# Side-chain replacements in a minibinder against a PLAT domain-containing protein

The target was a PLAT domain-containing protein from Rhabditida.

Target sequence: MVGSPSTWDVIIKTCDVPGAGTDASVYLKIYYSYANSDEVFLLDHPARNDFERDSRDHFKIVVNSSDIISLGLFWWPSLSLNQNWCVDWLTLMNSSEESCIIGRFNKWILHYRDPPTYPRNFTKTRYAQCVQP

Starting binder: ELNLENMSLEEFLSKVNFSEEQKEKIRKAVEEAKEVLKKEKSPEPVTLPLPPVMIGGKLMLIEVIRKIEKGEITFSLKVLPVIKR

Folding the sequences together gives this model.
């Protein structure tokens, strides 16, 4: 079953610890059940300082399919700076499809030359039962 | 199965309008990524993204993919658009 594109709300929580925020370019990679359908999104609000310590940052993305089986985060520095980031959790929500995905990270992303960082816990639930951690 | 290593990278580079300086940066990044991926211990395919580049006004991500099949390491490239949000 190949799904139609749909709009999802992404909320990402940066950890509440010193130095947790990042000024690096943050990327979200979405993996689908169908081969060769994964997508990558640059998450950026041009006029805002995203991903500060303890912040919740909200983005809307249009994903290729609702059959999301995994997700990962990575960052890329500008001008060769290393920009460590502690990510607490991520939620993806789609009210029209009554879907919610919760990724619990509680992880530092320390190296941009590593594969994407995956959540410790990946949970699918109904939109009405979506409780942000 | 085609080995996309240097031949595929050079074909890709011949089709893009990059300066020679930018092409060399990409060649170096691919070689560095291969070295990192050779050290990865997982037997599963592993992907390492390179710095995103502009191609024809679109931001693109080049990924180097390491696969291990019957004990042999092979590399391939994947190019996908970066969707800005």
């Amino acid at each position: 079953m190949v799904g139609s594109p749909s709009t999802w709300d992404v909320i990402i929580k940066t950890c509440d610890v010193p130095g947790a925020g990042t000024d690096a370019s943050v990327y979200l990679k979405i993996y689908y059940s169908y081969a060769n359908s994964d997508e990558v999104f640059l998450l950026d609000h041009p006029a805002r300082n995203d991903f500060e310590r303890d912040s919740r940052d909200h983005f809307k993305i249009v994903v290729n399919s609702s059959d999301i089986i995994s997700l990962g985060l990575f960052w890329w520095p500008s001008l060769s700076l290393n920009q460590n980031w502690c990510v607490d959790w991520l939620t993806l929500m789609n009210s029209s499809e009554e879907s919610c995905i919760i990724g619990r990270f509680n992880k530092w992303i320390l190296h941009y030359r590593d594969p994407p960082t995956y959540p410790r816990n990946f949970t699918k639930t109904r939109y009405a039962q979506c409780v942000q951690p | 199965e085609l080995n996309l290593e240097n031949m595929s990278l050079e074909e890709f580079l011949s089709k893009v309008n990059f300066s020679e300086e930018q092409k060399e940066k990409i060649r170096k990044a691919v070689e560095e990524a291969k070295e990192v991926l050779k050290k990865e211990k997982s037997p599963e395919p592993v992907t390492l993204p390179l710095p995103p580049v502009m191609i024809g006004g679109k931001l693109m991500l080049i990924e180097v993919i390491r696969k291990i099949e019957k004990g042999e390491i092979t590399f391939s490239l994947k190019v996908l658009p970066v969707i800005k949000r």

All structures and binding outcomes described here were computed, not measured.

## Mutant 1

P51->Y replaced a binder loop proline resting on target W76, and V82->S a strand 5 valine lying against target Y27 and L42. Compared with the running best, still the starting binder, they produced much looser predicted binding, with no reliable placement on the target. Serine probably supplied too little nonpolar surface, though the loss of the rigid proline could also have been responsible.

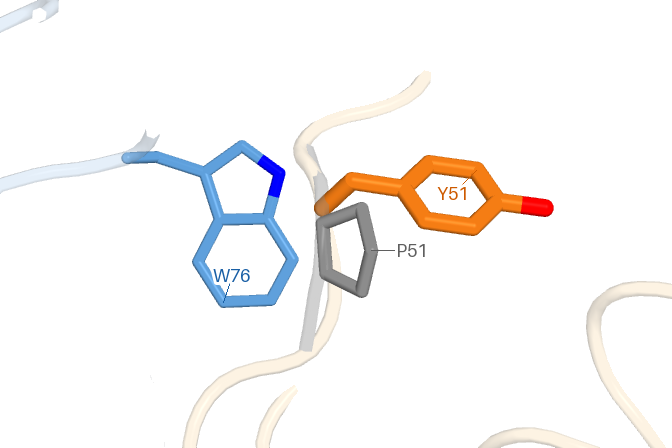
P51->Y overlaid on the earlier pose near W76, with the old side chain gray, the new one orange and target residues blue. In every panel, a dashed line is a polar contact in that particular model; a bond that most other predictions lack is treated as absent in the text.

## Mutant 2

L59->A shortened a strand 4 residue grazing target L42, and L80->W enlarged a strand 5 contact with target V40. R85->N replaced the terminal arginine, which hydrogen-bonded to the target backbone at L42, D44 and K60 and leaned on I61. Predicted affinity fell steeply, and docking became uncertain. Tryptophan may have crowded the adjoining strands, but its effect was not isolated.

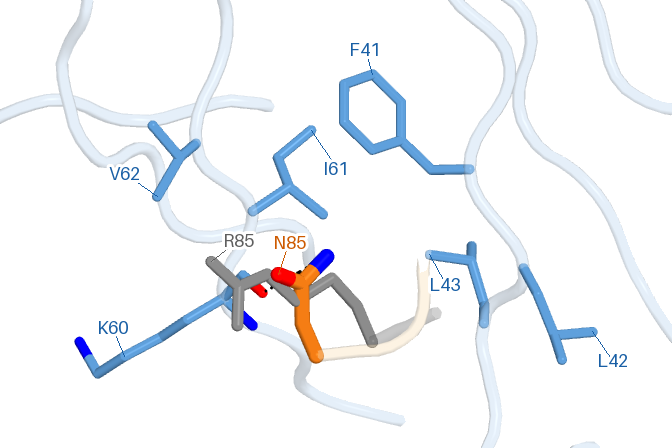
R85->N beside target F41, L42, L43, K60, I61 and V62.

## Mutant 3

E32->D in helix 2 and E63->Y in strand 4 altered the salt-bridge partners of target R113 and K29, respectively. L50->D changed a loop residue skimming target W76, and L80->H the contact with target V40. Predicted binding was far worse than that of the running best, without a dependable complex. Disturbing both ion pairs while making greasy positions polar plausibly cost too much.

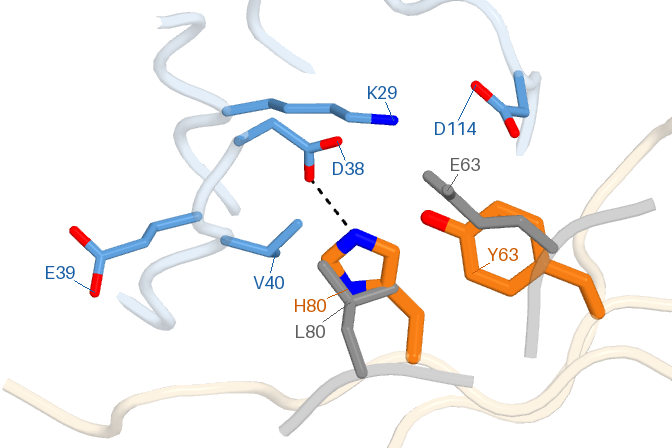
L80->H and E63->Y with target K29, D38, E39, V40 and D114.

## Mutant 4

L50->K and P51->L changed the binder loop beside target W76, while E63->W removed the acid paired with target K29. The models suggested that this binder might well bind far less avidly, and gave it no trustworthy orientation. E63 sat near the like-charged target D38, but any relief from that repulsion apparently failed to offset the other changes.

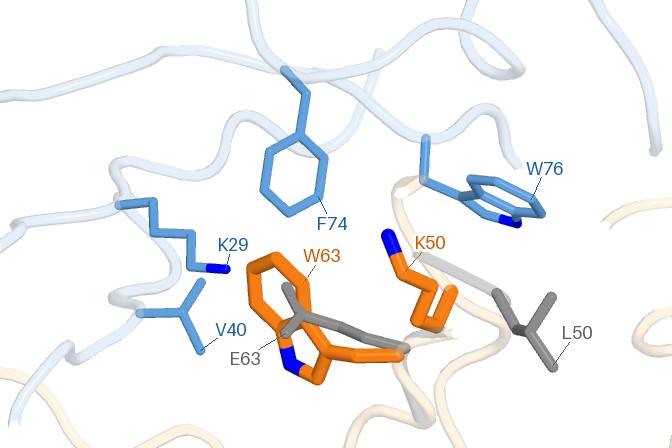
E63->W and L50->K overlaid on the earlier pose, with target K29, V40, F74 and W76.

## Mutant 5

P49->N replaced a strand 2 proline lying on target F74. I83->L changed a strand 5 residue that touched target F41 and shared backbone hydrogen bonds with target V40 and L42. The pair produced much looser predicted binding, with an unresolved interface. Leucine was the conservative change, so I suspected asparagine, a polar substitute for a ring stacked against an aromatic face.

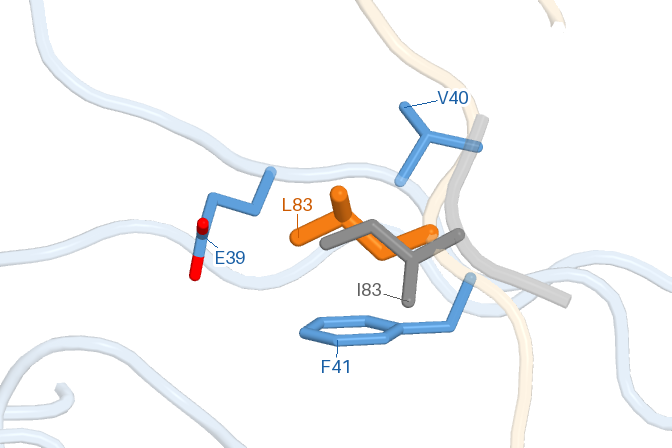
I83->L beside target E39, V40 and F41.

## Mutant 6

The binder was modified through T47->L, in strand 2 at the fringe of target K29, P115 and P116, and K84->E, in the tail against target L42. Its predicted affinity rose, making this the running best. L47 now nestled against target K29, Y31 and P116, while E84 kept the L42 contact. The larger hydrophobic side chain probably filled space that threonine had left, although the charge reversal may also have contributed.

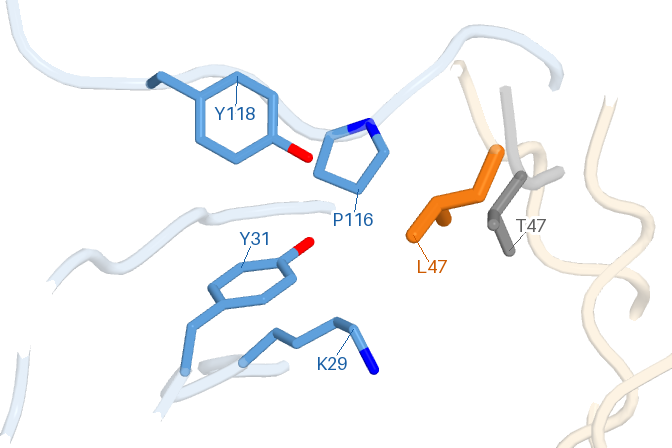
T47->L among target K29, Y31, P116 and Y118.

## Mutant 7

P49->V replaced the proline now touching both target F74 and P116, and P52->N a loop proline set against target Y27 and W76. Modelled binding was far worse than that of the running best, and no convincing arrangement emerged. These prolines likely both stiffened the binder and covered the target's aromatic rings.

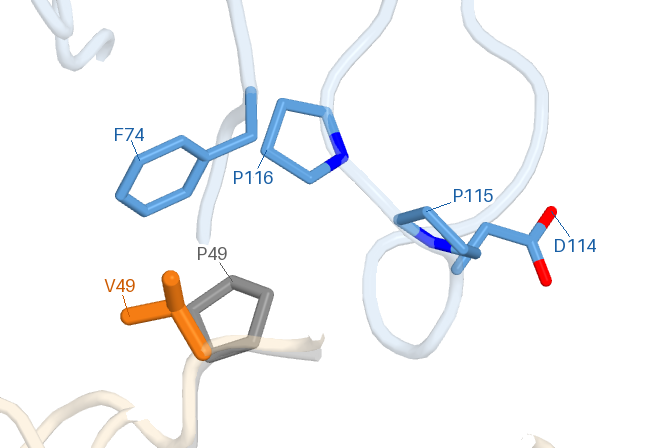
P49->V overlaid on the earlier pose, with target F74, D114, P115 and P116.

## Mutant 8

E5->K reversed a strand 1 charge at the edge of target N36, and L48->F enlarged a strand 2 residue lying along target R113 and D114. With these, the binder was expected to bind far less avidly, and its position was ill defined. The rigid phenyl ring may have fitted poorly against that target loop, though the lysine could not be excluded.

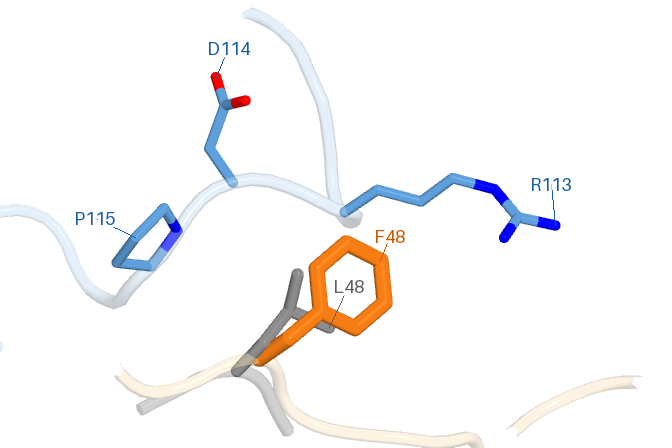
L48->F beside target R113, D114 and P115.

## Mutant 9

E5->D shortened the acid near target N36. In strand 5, L80->I altered a contact with target E39 and V40, P81->F a marginal one with V40, and I83->L the one with F41. Together they produced much looser predicted binding and no credible complex. Proline to phenylalanine was the most drastic change and might have reshaped the strand that paired with the target.

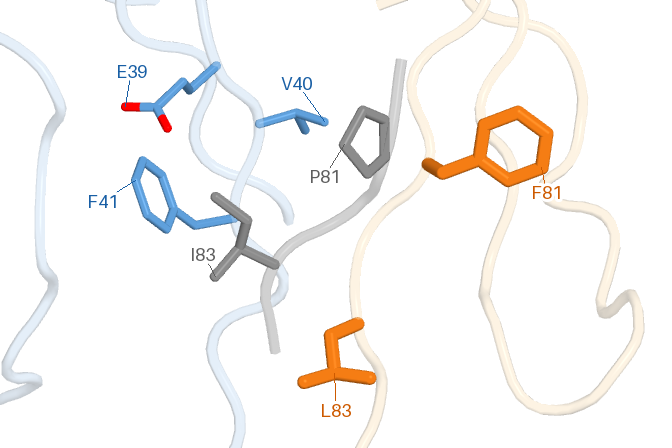
I83->L and P81->F overlaid on the earlier pose, with target E39, V40 and F41.

## Mutant 10

The binder was changed through Q22->I, in helix 2 with no persistent target contact, and E40->D, in a loop brushing target P115. Its predicted affinity held steady, and neither replacement was kept. I22 stayed off the interface and D40 remained peripheral, which probably explained the indifference. Binder R85 picked up a contact with target K60, to no evident benefit.

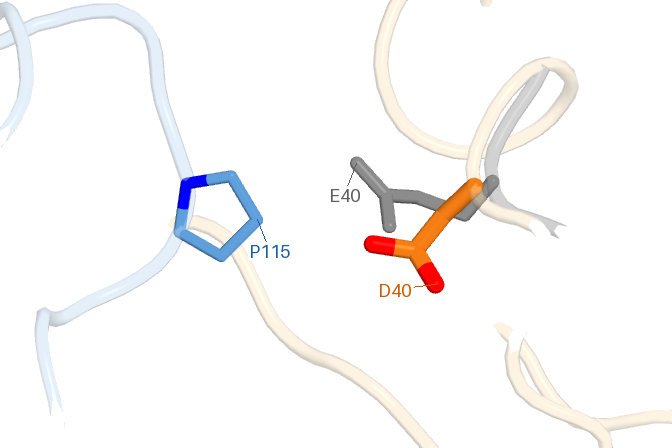
E40->D near target P115.

## Mutant 11

E63->R put a positive charge in place of the partner of target K29, and L80->I moved the side-chain branch beside target E39 and V40. Predicted binding was far worse than that of the running best, with no secure binding mode. Arginine might have suited nearby target D38, but it presumably turned the attraction to K29 into repulsion.

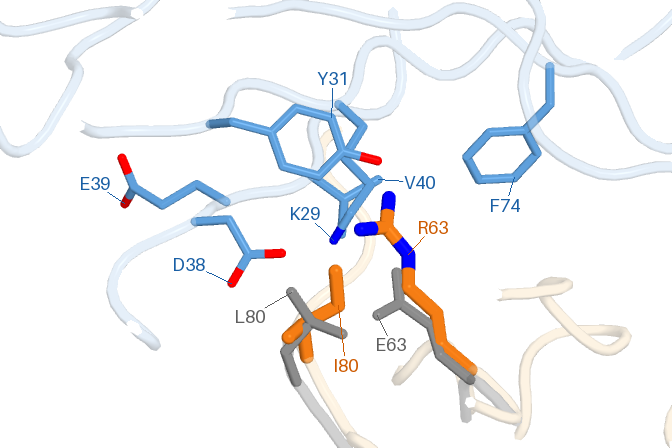
E63->R and L80->I overlaid on the earlier pose, with target K29, D38, E39 and V40.

## Mutant 12

P51->R replaced the loop proline on target W76, and P81->V the strand 5 proline just reaching target V40. The prediction was that the binder would bind far less avidly, and it could not be placed with confidence. Both replacements freed backbone that proline had restrained, which may have left the binding surface less well organized.

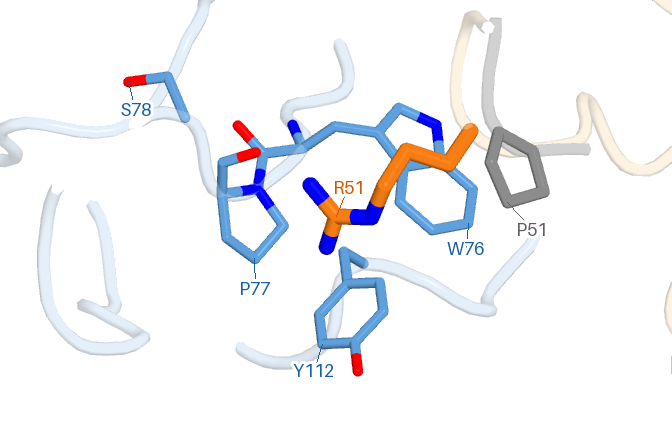
P51->R overlaid on the earlier pose, with target W76, P77, S78 and Y112.

## Mutant 13

L50->V trimmed the residue skimming target W76, L61->F enlarged a strand 4 contact with target V40 and F74, and E84->I changed the tail residue on target L42. They produced much looser computed binding, with the docking left in doubt. All three new residues were hydrophobic, so shape was the likelier problem, perhaps too much bulk between V40 and F74.

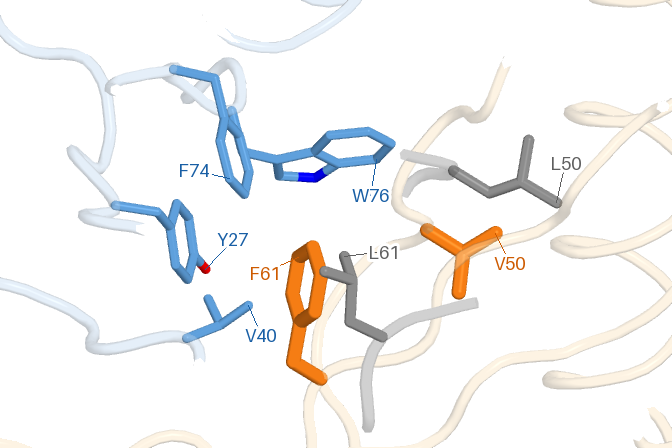
L61->F and L50->V with target Y27, V40, F74 and W76.

## Mutant 14

The binder was modified through L48->I beside target R113 and D114, I83->L beside target F41, and E84->L on target L42. Its predicted affinity rose, and all three were carried forward.

I48 additionally reached target P115. L83 added target E39 while preserving the backbone hydrogen bonds, and L84 stayed on L42, although binder L47 lost target Y31. A closer aliphatic fit probably helped, but no replacement could take sole credit. Since I83->L was accommodated here, its companions became the likelier culprits in mutants 5 and 9.

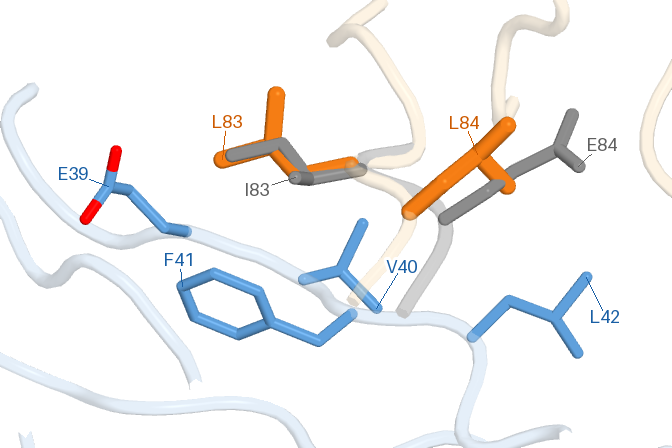
I83->L and E84->L along target E39, V40, F41 and L42.

## Mutant 15

P49->A shrank the contact with target F74 and P116, while L83->F put a ring against target E39 and F41. Predicted binding was far worse than that of the running best, and the models offered no firm pose. Either the missing proline or crowding beside the paired backbones could have accounted for it.

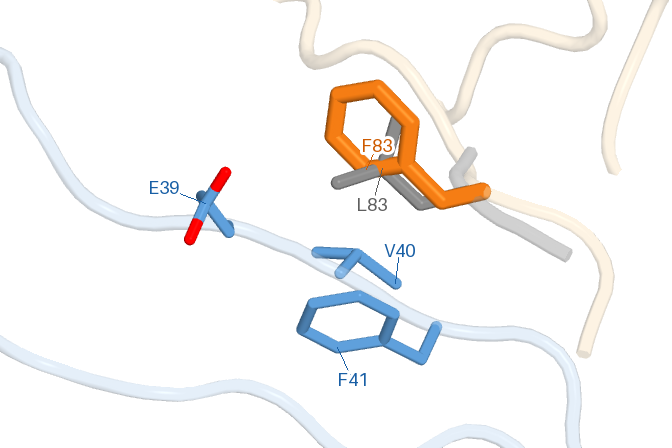
L83->F beside target E39, V40 and F41.

## Mutant 16

P49->V again changed the proline on target F74 and P116. In strand 5, K78->D reversed the charge paired with target D38, P81->W added bulk near target V40, and L83->V shortened the contact with target E39 and F41. This binder was expected to bind far less avidly, and lacked a believable interface. Aspartate facing D38 was probably repulsive, adding to the loss of two prolines.

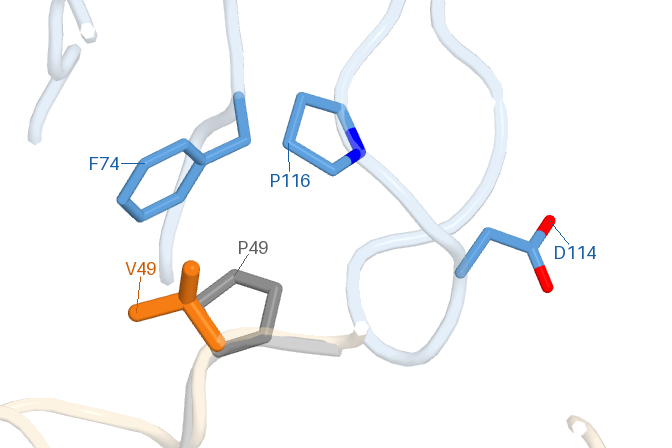
P49->V overlaid on the earlier pose, with target F74, D114 and P116.

## Mutant 17

L47->K and P51->Q altered the contacts with target P116 and W76. L80->M changed the residue on target E39 and V40, and V82->N the one on target Y27 and L42. The set produced much looser predicted binding, with no reliable geometry. Three nonpolar contacts had become polar, and burying those groups without partners would probably have been costly.

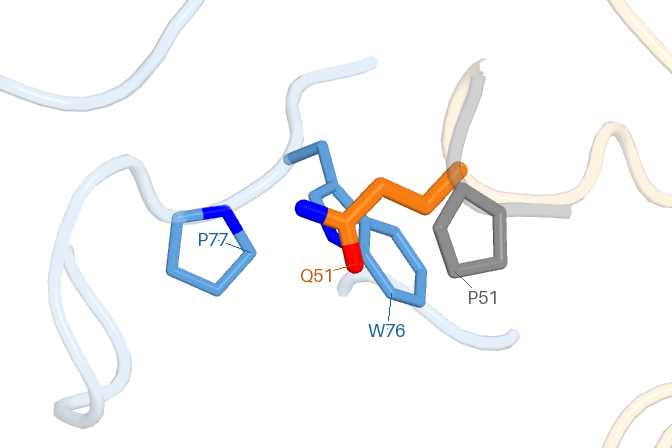
P51->Q overlaid on the earlier pose, with target W76 and P77.

## Mutant 18

The binder was modified through L4->H, in strand 1 without a lasting target contact, and E40->Y, at the edge of target P115. K78->Y removed the salt bridge to target D38, and R85->M changed the terminus, by then resting on target H45 and F59. Predicted affinity rose, giving a new running best.

H4 met target N36 and S37 and hydrogen-bonded to the D38 backbone. Y78 both lay against D38 and hydrogen-bonded to it, and binder L80 also reached that residue. Y40 settled on target P115, while M85 spread over target L43, D44, H45 and F59. The gain plausibly came from extending the interface at its margins, though the individual shares were unknown.

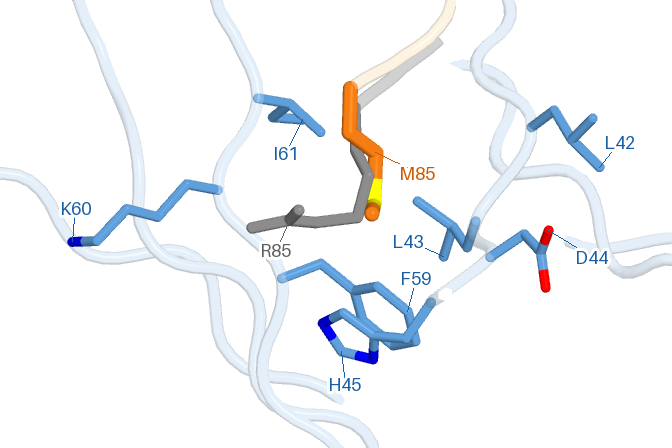
R85->M among target L43, D44, H45 and F59.

## Mutant 19

Y78->L removed the hydrogen-bonding ring at target D38, and L84->Y enlarged the tail residue on target L42. Predicted binding was far worse than that of the running best. The binder shifted, and neither new residue held a consistent contact. Binder L47 also lost target P116, and I48 lost target R113 and D114. Leucine could not hydrogen-bond to the D38 carboxylate as tyrosine had, and the bulkier tail may have helped dislodge the binder.

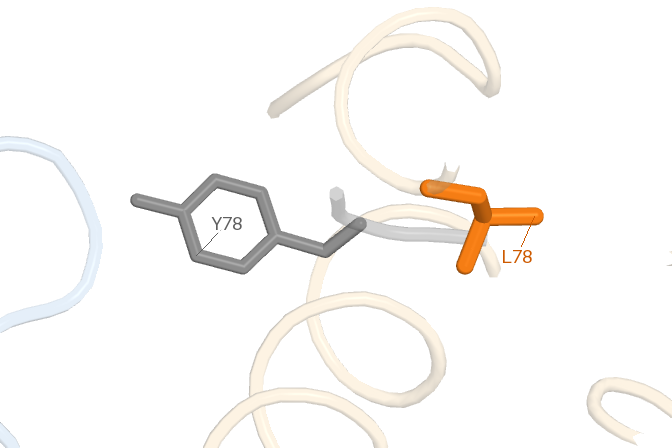
Y78->L with the old binder overlaid on the new pose, and no target residue near enough to be drawn.

## What the predictions favored

The best design was mutant 18, with a confidently modelled interface and far better predicted binding than the start. It carried L4->H, E40->Y, T47->L, L48->I, K78->Y, I83->L, K84->L and R85->M.

Final binder: ELNHENMSLEEFLSKVNFSEEQKEKIRKAVEEAKEVLKKYKSPEPVLIPLPPVMIGGKLMLIEVIRKIEKGEITFSLYVLPVLLM

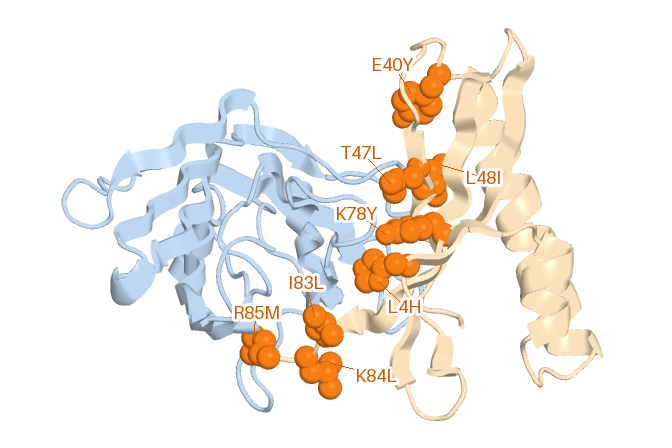
The final complex, with the target pale blue, the binder pale orange and side chains differing from the start as orange spheres.

Because replacements always came in groups, these preferences were inferences. The predictions favored a binder strand paired through the backbone of position 83 with target V40 and L42, with aliphatic side chains at 61, 80, 82, 83 and 84 covering target Y27, V40, F41, L42 and F74. They favored binder prolines at 49, 51 and 52 against target F74, W76 and Y27, and leucine and isoleucine at 47 and 48 along the target's R113 to P116 loop.

Binder E32 and E63 supplied acids for target R113 and K29. At the margins, the preferred combination was histidine at 4 and tyrosine at 78 hydrogen-bonding to target D38, tyrosine at 40 on target P115, and methionine at 85 near target H45 and F59.

The predictions disfavored mutants that replaced the prolines at 49, 51, 52 or 81, removed E63, made the central nonpolar contacts polar, or put aromatic bulk at 48, 61, 80, 83 or 84.